The target was dephospho-CoA kinase, the enzyme that catalyses the last step of coenzyme A biosynthesis. The site on it was built mostly from helices, with a few loop residues, and mixed exposed hydrophobic side chains with charged and polar ones.

Target sequence: MSPIKIALTGGIACGKSNVAQLFENLGTEVISLDELSRQVVVPGSAGLSELVDHFGDSILEADKSLDRKVLREILLDNKANQQLIEDILHPKILEKMQMAIKNSKKSLIIVEIPLLVEKNLAYLFDRAIIIDCNEQNQLKRLIKRENIDKNSAKSLIYTQTSAENRLKLADQLPIDVIENNSEIFELKQKVQNLYQKLINL

The binder was a nanobody of 118 residues, with three binding loops, CDR1, CDR2 and CDR3, on a supporting framework.

Starting nanobody: EVQLVESGGGLVQPGRSLTLSCAASGFISSDFVMGWYRQAPGKQRELVAAIKDGRTYYVDSVKGRFTISRDNAKNSIYLQMNSLRPEDTALYYCAAYVFILDEFYDYWGQGTQVTVSS

A model of the two together, with the target as the first chain:
Amino acid sequence: MSPIKIALTGGIACGKSNVAQLFENLGTEVISLDELSRQVVVPGSAGLSELVDHFGDSILEADKSLDRKVLREILLDNKANQQLIEDILHPKILEKMQMAIKNSKKSLIIVEIPLLVEKNLAYLFDRAIIIDCNEQNQLKRLIKRENIDKNSAKSLIYTQTSAENRLKLADQLPIDVIENNSEIFELKQKVQNLYQKLINL
Amino acid sequence: EVQLVESGGGLVQPGRSLTLSCAASGFISSDFVMGWYRQAPGKQRELVAAIKDGRTYYVDSVKGRFTISRDNAKNSIYLQMNSLRPEDTALYYCAAYVFILDEFYDYWGQGTQVTVSS
């Protein structure tokens, strides 16, 4: 029997990683899409080899790891470079994710995927968990985390994909919302309660 | 690399209109937040307006008077400023922000001066 596949997404600076860690502490298998994206370009990987084939050794650090600064410059040069890099990496990231799901021995698997809505990936999952928080907490956390001024943080918050758009996921699959506006203890209780719901499905 | 160049500033009378332009070099995807900031003499730089993927934000002091727009084909953003007031006098900066490979980046122009006086 395959595990229940759960997407974990949420608003900017609303604490997706904290919730992911709390589920992992309860024994849930948690996959970070960011971590998978790093794994597909480690030294020796097909992803890195293909990038080098297209862009040359200039994208490598002295230790043969990917030079992410150089890759960023290539991504920003033109749309064709961005598309080529995405075409190389995206299939490998998805394959790695699907293999991890297929090989899971747990009844639940959570995939942390910040761009779930934007990349139209909901079809891959049975359920979604949406982490939400009020603007005050988003602002405070974003200023501190990114070391940016209040106005820049506001522009990021007010121009991101809206909470309304994330809630439209309910048209595609069952959703659960966790509000992260309070202390860590309250968040732990919310995660514990949701975990009990999910294991009893 | 992303570079931003503003134009369209100048001296105008109160109540008149002015359009600022910001031309970007490099690839500016829909993931960028682009916007206008201003800095009056002796004041801190403040956000005026921002746009990402059609969604806009305006500070209260300019709502209803200013309109931000983006032309992806020209790789440019604009600020239409109507009903200008002396307190709109400032150096206006174009800015662009993005997360790339989970790191935050911002890019700034050199600014264009807007002076509103009789």
């Amino acid at each position: 029997m395959s595990p229940i596949k759960i997407a974990l997404t949420g608003g900017i600076a609303c604490g997706k990683s904290n919730v992911a860690q709390l589920f992992e502490n309860l024994g849930t298998e948690v996959i970070s899409l960011d971590e998978l994206s790093r794994q597909v370009v480690v030294p020796g990987s097909a992803g890195l080899s293909e990038l080098v084939d297209h862009f040359g050794d200039s994208i490598l650090e002295a230790d043969k790891s990917l030079d992410r600064k150089v890759l960023r410059e290539i991504l920003l040069d033109n749309k064709a470079n961005q598309q080529l890099i995405e075409d190389i990496l995206h299939p490998k990231i998805l394959e790695k994710m699907q293999m991890a799901i297929k090989n899971s021995k747990k009844s639940l698997i959570i995939v942390e995927i910040p761009l779930l809505v934007e990349k139209n990936l909901a079809y891959l999952f049975d359920r979604a968990i949406i982490i939400d928080c009020n603007e005050q907490n988003q602002l405070k956390r974003l200023i501190k985390r990114e070391n940016i001024d209040k106005n820049s943080a506001k522009s990021l918050i007010y121009t991101q994909t809206s909470a309304e758009n994330r809630l439209k996921l309910a048209d595609q699959l069952p959703i659960d919302v966790i509000e992260n506006n309070s202390e860590i203890f309250e968040l732990k209780q919310k995660v514990q309660n949701l975990y009990q719901k999910l294991i009893n499905l | 690399e992303v570079q931003l160049v503003e134009s369209g500033g100048g001296l105008v009378q109160p109540g008149r209109s002015l359009t600022l332009s910001c031309a970007a070099s490099g690839f500016i995807s829909s993931d960028f937040v682009m916007g206008w900031y201003r800095q009056a003499p002796g004041k801190q730089r403040e956000l005026v307006a921002a746009i990402k993927d059609g969604r806009t934000y305006y500070v209260d002091s300019v709502k209803g008077r200013f309109t931000i727009s983006r032309d992806n084909a020209k790789n440019s953003i604009y600020l239409q400023m109507n009903s200008l007031r002396p307190e709109d006098t400032a150096l206006y900066y174009c800015a662009a922000y993005v997360f790339i490979l989970d790191e935050f980046y911002d890019y700034w122009g050199q600014g264009t001066q807007v002076t509103v006086s009789s």

All structures and effects on binding described here came from computation, and none was measured in an experiment. Each mutant was made from the baseline, the best design up to that point, and compared with it. Residues are numbered sequentially along each chain, not by an antibody scheme.

## Mutant 1: Tyr107Leu

Tyr107Leu, in CDR3, was predicted to be neutral. The tyrosine had hydrogen-bonded to target Arg72, whereas leucine, with no polar group on its side chain, found no lasting partner. Elsewhere, binder Tyr57 and Val59 gained contacts with target Asn151, which may have offset the loss. The baseline kept its tyrosine.

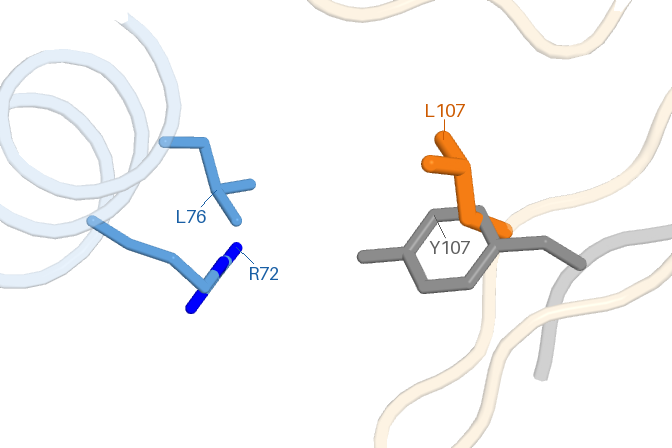
Tyr107Leu near target Arg72 and Leu76, with the old side chain in gray, the new one in orange and target residues in blue. The close-ups each come from a single predicted structure, whose polar contacts are dashed; the description keeps to bonds found in a majority of the models.

## Mutant 2: Tyr57Leu

In CDR2, Tyr57Leu was predicted to weaken binding and was not kept. The tyrosine ring had rested against target Tyr158. With leucine, the complex could not be modelled reliably, so there were no new contacts to interpret.

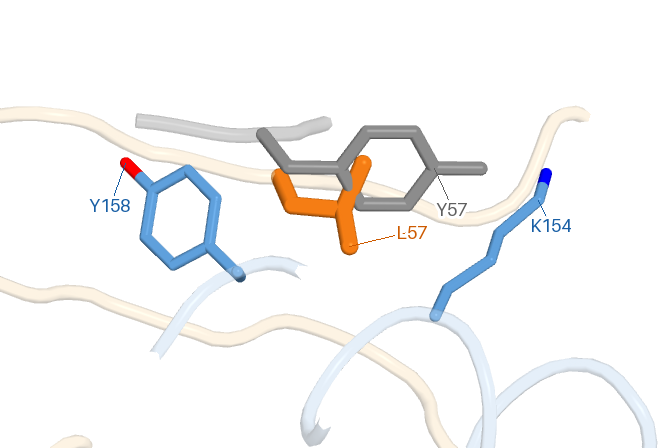
Tyr57Leu beside target Lys154 and Tyr158.

## Mutant 3: Tyr57Gln

Tyr57Gln was predicted to be deleterious. A flexible amide replaced the ring that had met target Tyr158, and again the nanobody's placement was uncertain. Neither leucine's hydrophobicity nor glutamine's polarity appeared sufficient to stand in for tyrosine, which stayed.

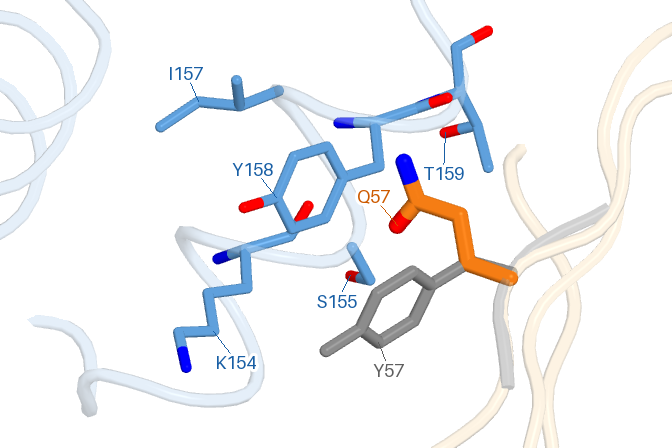
Tyr57Gln laid onto the baseline's pose, near target Lys154, Ser155 and Tyr158.

## Mutant 4: Phe27Tyr, Asp102Ser and Phe104Tyr

Phe27Tyr in CDR1, with Asp102Ser and Phe104Tyr in CDR3, was predicted to improve binding, and all three entered the baseline. Binder Tyr27 preserved the backbone hydrogen bond to target Leu76 and the packing against Leu76, Asn78, Lys79 and Gln82. Binder Asp102 had placed a negative charge near target Asp34, and serine replaced that pairing with a hydrogen bond. Binder Tyr104 still met target Ile148 but no longer Leu156. Relief of repulsion was a plausible contribution, but the mutations were not separated here.

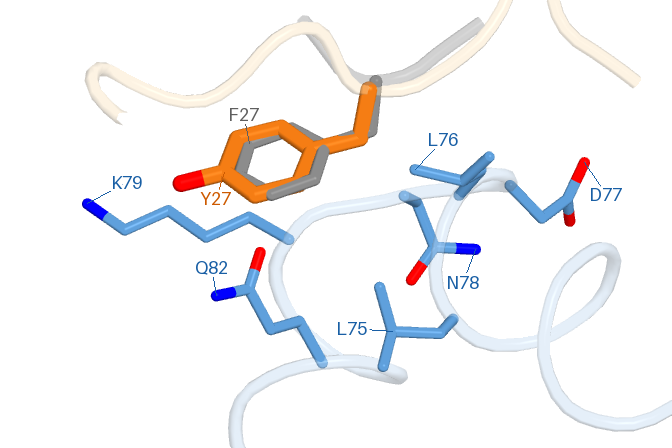
Phe27Tyr against the target stretch from Leu75 to Lys79, with Gln82.

## Mutant 5: Tyr27Phe, Arg55Gly and Phe99Tyr

The combination of Tyr27Phe, Arg55Gly and Phe99Tyr was predicted to impair binding. In CDR2, Arg55 had lain against target Thr159 and Gln160 and hydrogen-bonded to their backbone, all of which glycine gave up. Binder Phe27 kept most of the tyrosine's contacts, while position 99 in CDR3 exchanged target Glu146 and Leu156 for Leu115 and a hydrogen bond to Asp34. Losing the arginine was a likely cause, though not an isolated one. The baseline stood.

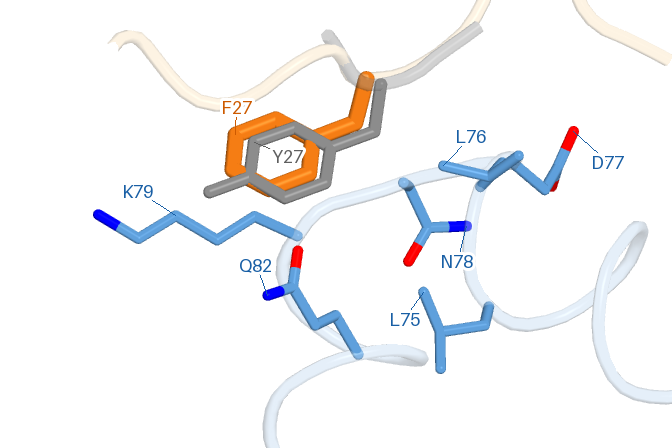
Tyr27Phe with target Leu76, Asn78, Lys79 and Gln82.

## Mutant 6: Tyr27Ser and Tyr107Glu

Together, Tyr27Ser and Tyr107Glu were predicted to weaken binding, and neither was carried forward. The small serine no longer reached target Gln82, and its backbone hydrogen bond moved from target Leu76 to Asp77. Binder Glu107 formed a salt bridge with target Arg72, but binder Tyr105 lost its hydrogen bond to that same arginine. The new charge pair apparently did not repay these losses.

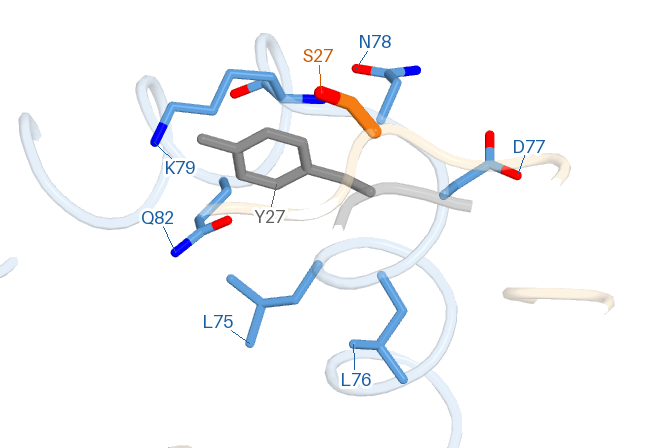
Tyr27Ser near target Leu76, Asp77, Asn78, Lys79 and Gln82.

## Mutant 7: Ser29Gly, Ala50Ile and Leu101Ala

Ser29Gly, Ala50Ile and Leu101Ala, one in each CDR, were predicted to be strongly deleterious as a set and were dropped. In the baseline, Ser29 had grazed target Gln82, Ala50 had sat against target Ser155, and Leu101 against target Arg68. The mutant gave no dependable model. Crowding by isoleucine, lost leucine packing and extra flexibility from glycine were all possible explanations.

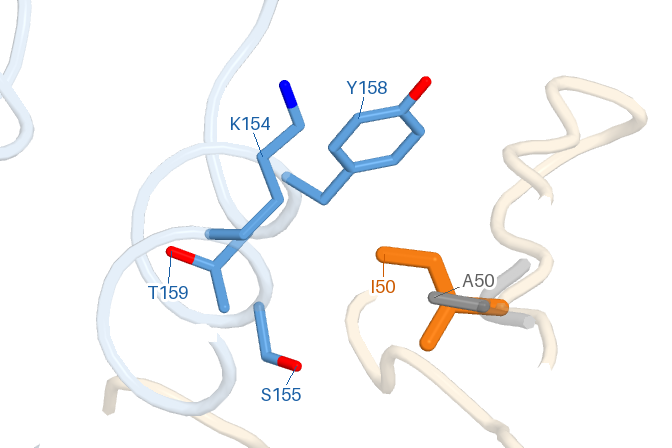
Ala50Ile facing target Lys154, Ser155, Tyr158 and Thr159.

## Mutant 8: Phe32Arg and Ile100Phe

Pairing Phe32Arg in CDR1 with Ile100Phe in CDR3 was predicted to strengthen binding, and both joined the baseline. Binder Ile100 had touched target Arg72 and Leu76. The larger phenylalanine reached target Leu71, Arg72, Leu75 and Ile85, a largely hydrophobic patch well suited to a nonpolar ring. Binder position 32 gave up its packing against target Leu76, and the arginine only brushed Leu75 and Gln82. The contacts pointed toward position 100, although the gain belonged to the pair.

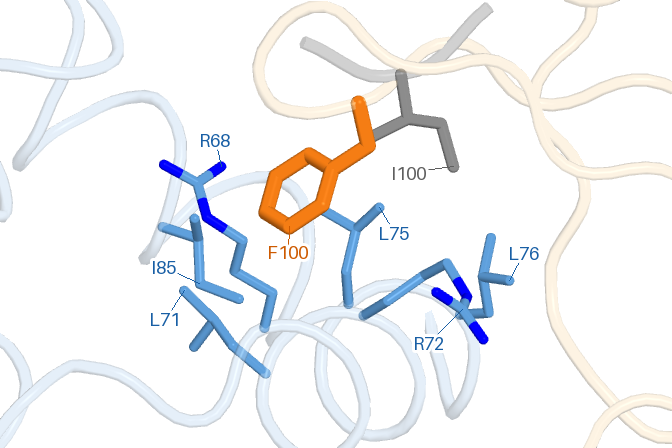
Ile100Phe among target Leu71, Arg72, Leu75, Leu76 and Ile85.

## Mutant 9: Ser102Asp

Restoring the starting residue with Ser102Asp was predicted to be neutral. Serine had hydrogen-bonded to target Ser37 and the backbone of Asp34. Aspartate brought a negative charge back beside target Asp34 but also formed a salt bridge with target Arg38, and the effects may have cancelled. This cautioned against crediting serine alone for the gain in mutant 4. The baseline retained Ser102.

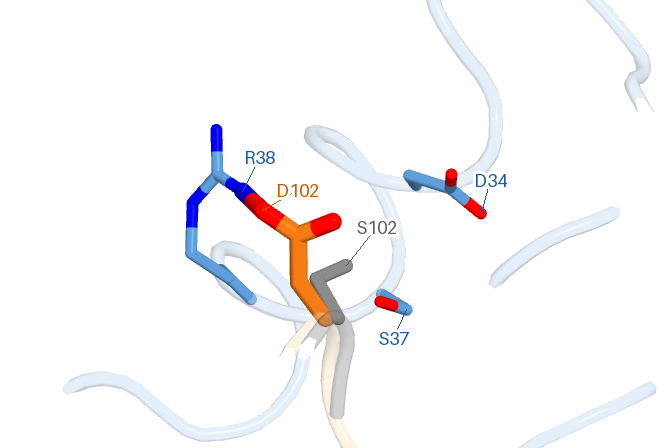
Ser102Asp beside target Asp34, Ser37 and Arg38.

## Mutant 10: Tyr27Leu

Tyr27Leu was predicted to impair binding severely and was set aside. Leucine kept the backbone hydrogen bond to target Leu76 and the contacts with Asn78, Lys79 and Gln82, and even added packing against Leu76. The contacts therefore did not explain the loss. Perhaps a flat ring fitted this surface more closely than a branched chain.

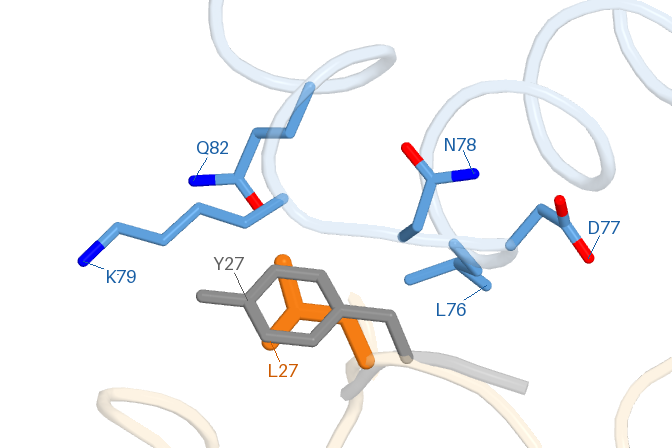
Tyr27Leu against target Leu76 through Lys79, and Gln82.

## Mutant 11: Tyr27Ile

At the same position, Tyr27Ile was predicted to be highly deleterious. The backbone bond to target Leu76 survived, but the side chain lost target Lys79 and Gln82 and retained only Asn78. Both aliphatic replacements thus suggested that hydrophobicity and the backbone bond were not enough. Tyr27 remained in the baseline.

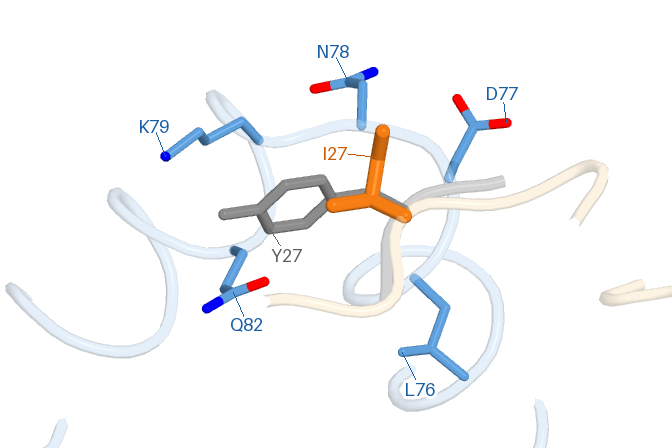
Tyr27Ile near target Leu76, Asn78, Lys79 and Gln82.

## Mutant 12: Tyr57Thr

Tyr57Thr was predicted to leave binding essentially unchanged and was not adopted. Threonine maintained the contact with target Tyr158, and binder Val33 and Ala50 now met that residue too, while some packing against target Lys154 and Ser155 disappeared. A ring was evidently not required at binder position 57. The shorter side chain may have let its neighbours compensate.

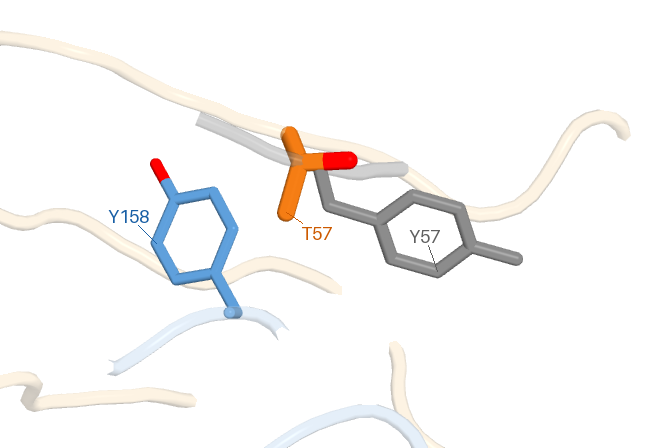
Tyr57Thr next to target Tyr158.

## Mutant 13: Tyr97Arg

In CDR3, Tyr97Arg was predicted to weaken binding greatly. Tyrosine had hydrogen-bonded to target Ser152 while lying against Ser152 and Leu156. No trustworthy arrangement emerged with arginine, so it could only be inferred that a flexible, charged chain suited this partly hydrophobic spot poorly. The baseline was unchanged.

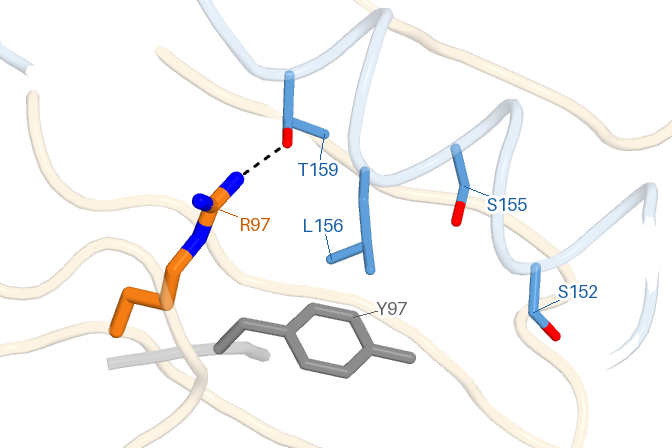
Tyr97Arg with target Ser152, Ser155, Leu156 and Thr159.

## Mutant 14: Phe100Leu

Phe100Leu was predicted to be strongly deleterious, so phenylalanine stayed. Leucine still touched target Arg72 and Leu75 but fell short of Leu71 and Ile85, which the earlier isoleucine had also missed. This single mutation supported the idea that the patch needed the reach and breadth of the ring.

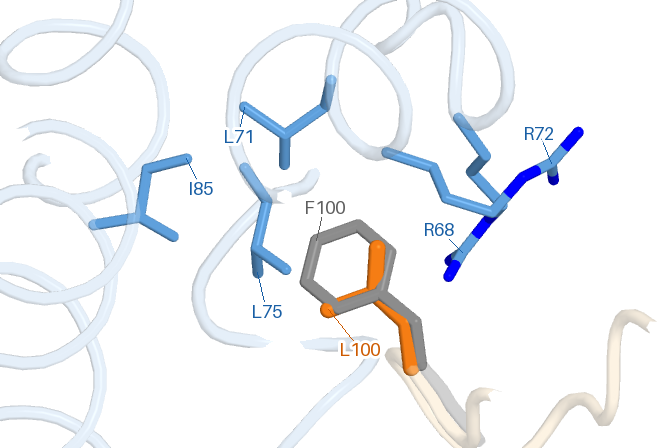
Phe100Leu among target Arg68, Leu71, Arg72, Leu75 and Ile85.

## Mutant 15: Tyr27Phe, Val98Glu and Ser102Gly

Combining Tyr27Phe, Val98Glu and Ser102Gly was predicted to impair binding sharply, and none was kept. Binder Phe27 reproduced the tyrosine's contacts. In CDR3, Val98 had packed against target Leu76, whereas glutamate only skimmed Leu75 and Leu76. Binder Gly102 traded the serine's bonds to target Asp34 and Ser37 for a backbone bond to Arg38. A carboxylate beside leucines seemed the likeliest liability, though the blame could not be assigned.

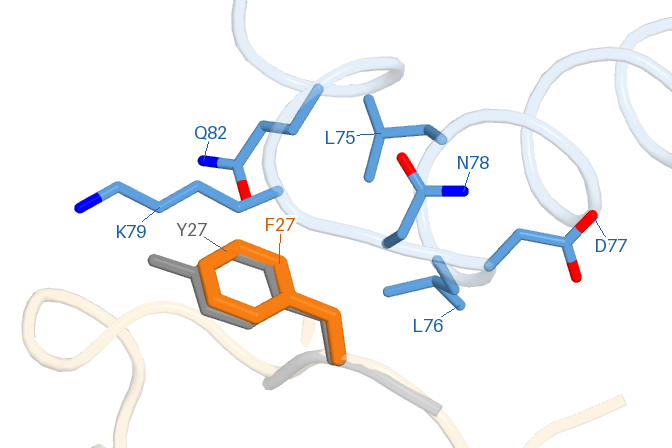
Tyr27Phe alongside target Leu75 through Lys79, and Gln82.

## Mutant 16: Tyr105Thr

Tyr105Thr, in CDR3, was predicted to be beneficial and became part of the baseline. In the preceding baseline, tyrosine had simply leaned on target Arg72. Threonine kept that packing and added a hydrogen bond, and binder Val98 also came into contact with the arginine. A hydroxyl held nearer the backbone probably let the loop fit more snugly around it.

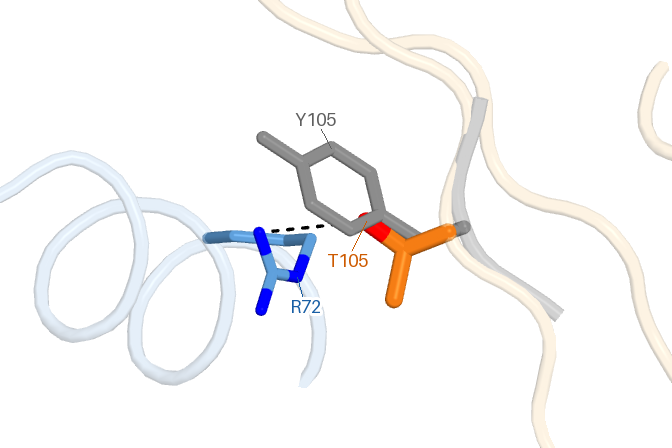
Tyr105Thr beside target Arg72.

## Mutant 17: Phe100Asn, Leu101Phe and Tyr107Arg

The CDR3 mutations Phe100Asn, Leu101Phe and Tyr107Arg were predicted to weaken binding severely and were discarded. The polar asparagine lost the whole hydrophobic patch, and binder position 101 moved from target Arg68 to Asp34. Binder Arg107 made a salt bridge with target Glu73 in place of the tyrosine's hydrogen bonds to Arg72 and Glu73 and its packing against Leu76. The nanobody also shifted on the target, consistent with losing an anchor, although any of the three mutations could have contributed.

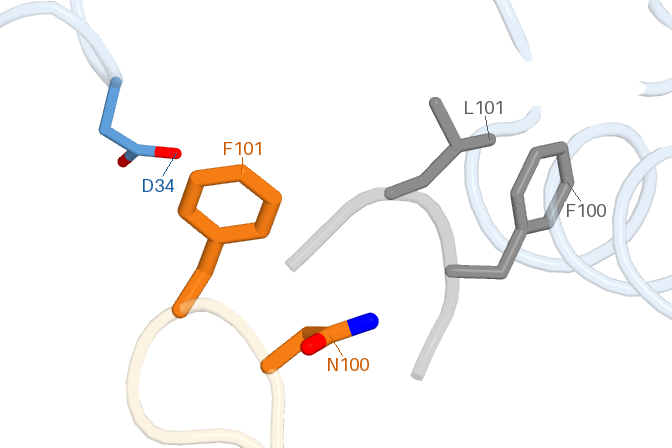
Leu101Phe and Phe100Asn near target Asp34, with the old binder laid onto the new pose.

## Mutant 18: Val33Lys

Val33Lys, in CDR1, was predicted to improve binding and was retained. Valine had scarcely reached target Ser155 and Thr159, whereas the longer lysine hydrogen-bonded to Ser155. Binder Leu47 and Ala50 lost contact with that serine, while binder Tyr57 gained a hydrogen bond to target Asn151 and binder Arg55 gained packing against target Gln160. The benefit may have reflected both the new bond and these adjustments.

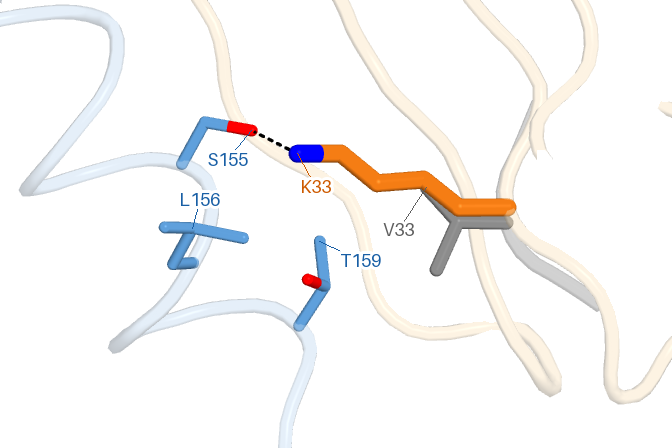
Val33Lys facing target Ser155, Leu156 and Thr159.

## The final design and what the target wanted

Mutant 18 was the best design overall and was predicted to bind far better than the start. It carried Phe27Tyr, Phe32Arg, Val33Lys, Ile100Phe, Asp102Ser, Phe104Tyr and Tyr105Thr, and its interface was modelled with confidence.

Final nanobody: EVQLVESGGGLVQPGRSLTLSCAASGYISSDRKMGWYRQAPGKQRELVAAIKDGRTYYVDSVKGRFTISRDNAKNSIYLQMNSLRPEDTALYYCAAYVFFLSEYTDYWGQGTQVTVSS

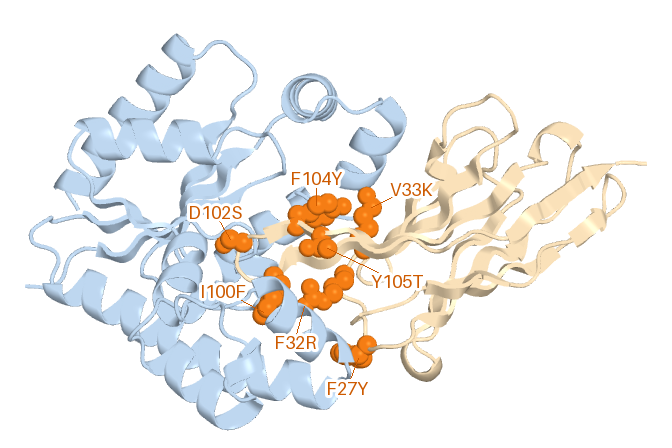
The whole final complex, with the target in pale blue, the binder in pale orange and the side chains that differ from the start as orange spheres.

The predictions favored aromatic side chains at three binder positions: phenylalanine at 100 for the patch around target Leu71, Leu75 and Ile85, tyrosine at 27 along target Asn78, Lys79 and Gln82, and tyrosine at 97, though only arginine was compared there. Around these, they favored hydrogen-bonding side chains of suitable length, a short threonine at 105 for target Arg72 and a long lysine at 33 for target Ser155. Keeping binder Arg55, a small Ala50 and hydrophobic Val98 and Leu101 also appeared preferable, on the weaker evidence of combined mutations.

Other binder positions were more forgiving: 102 accepted serine or aspartate, 107 tyrosine or leucine, and 57 tyrosine or threonine, though not leucine or glutamine. The predictions argued most clearly against aliphatic replacements at 27 and 100 and arginine at 97, and more tentatively against a negative charge at 98. None of the mutants whose new side chain formed a salt bridge was predicted to improve binding.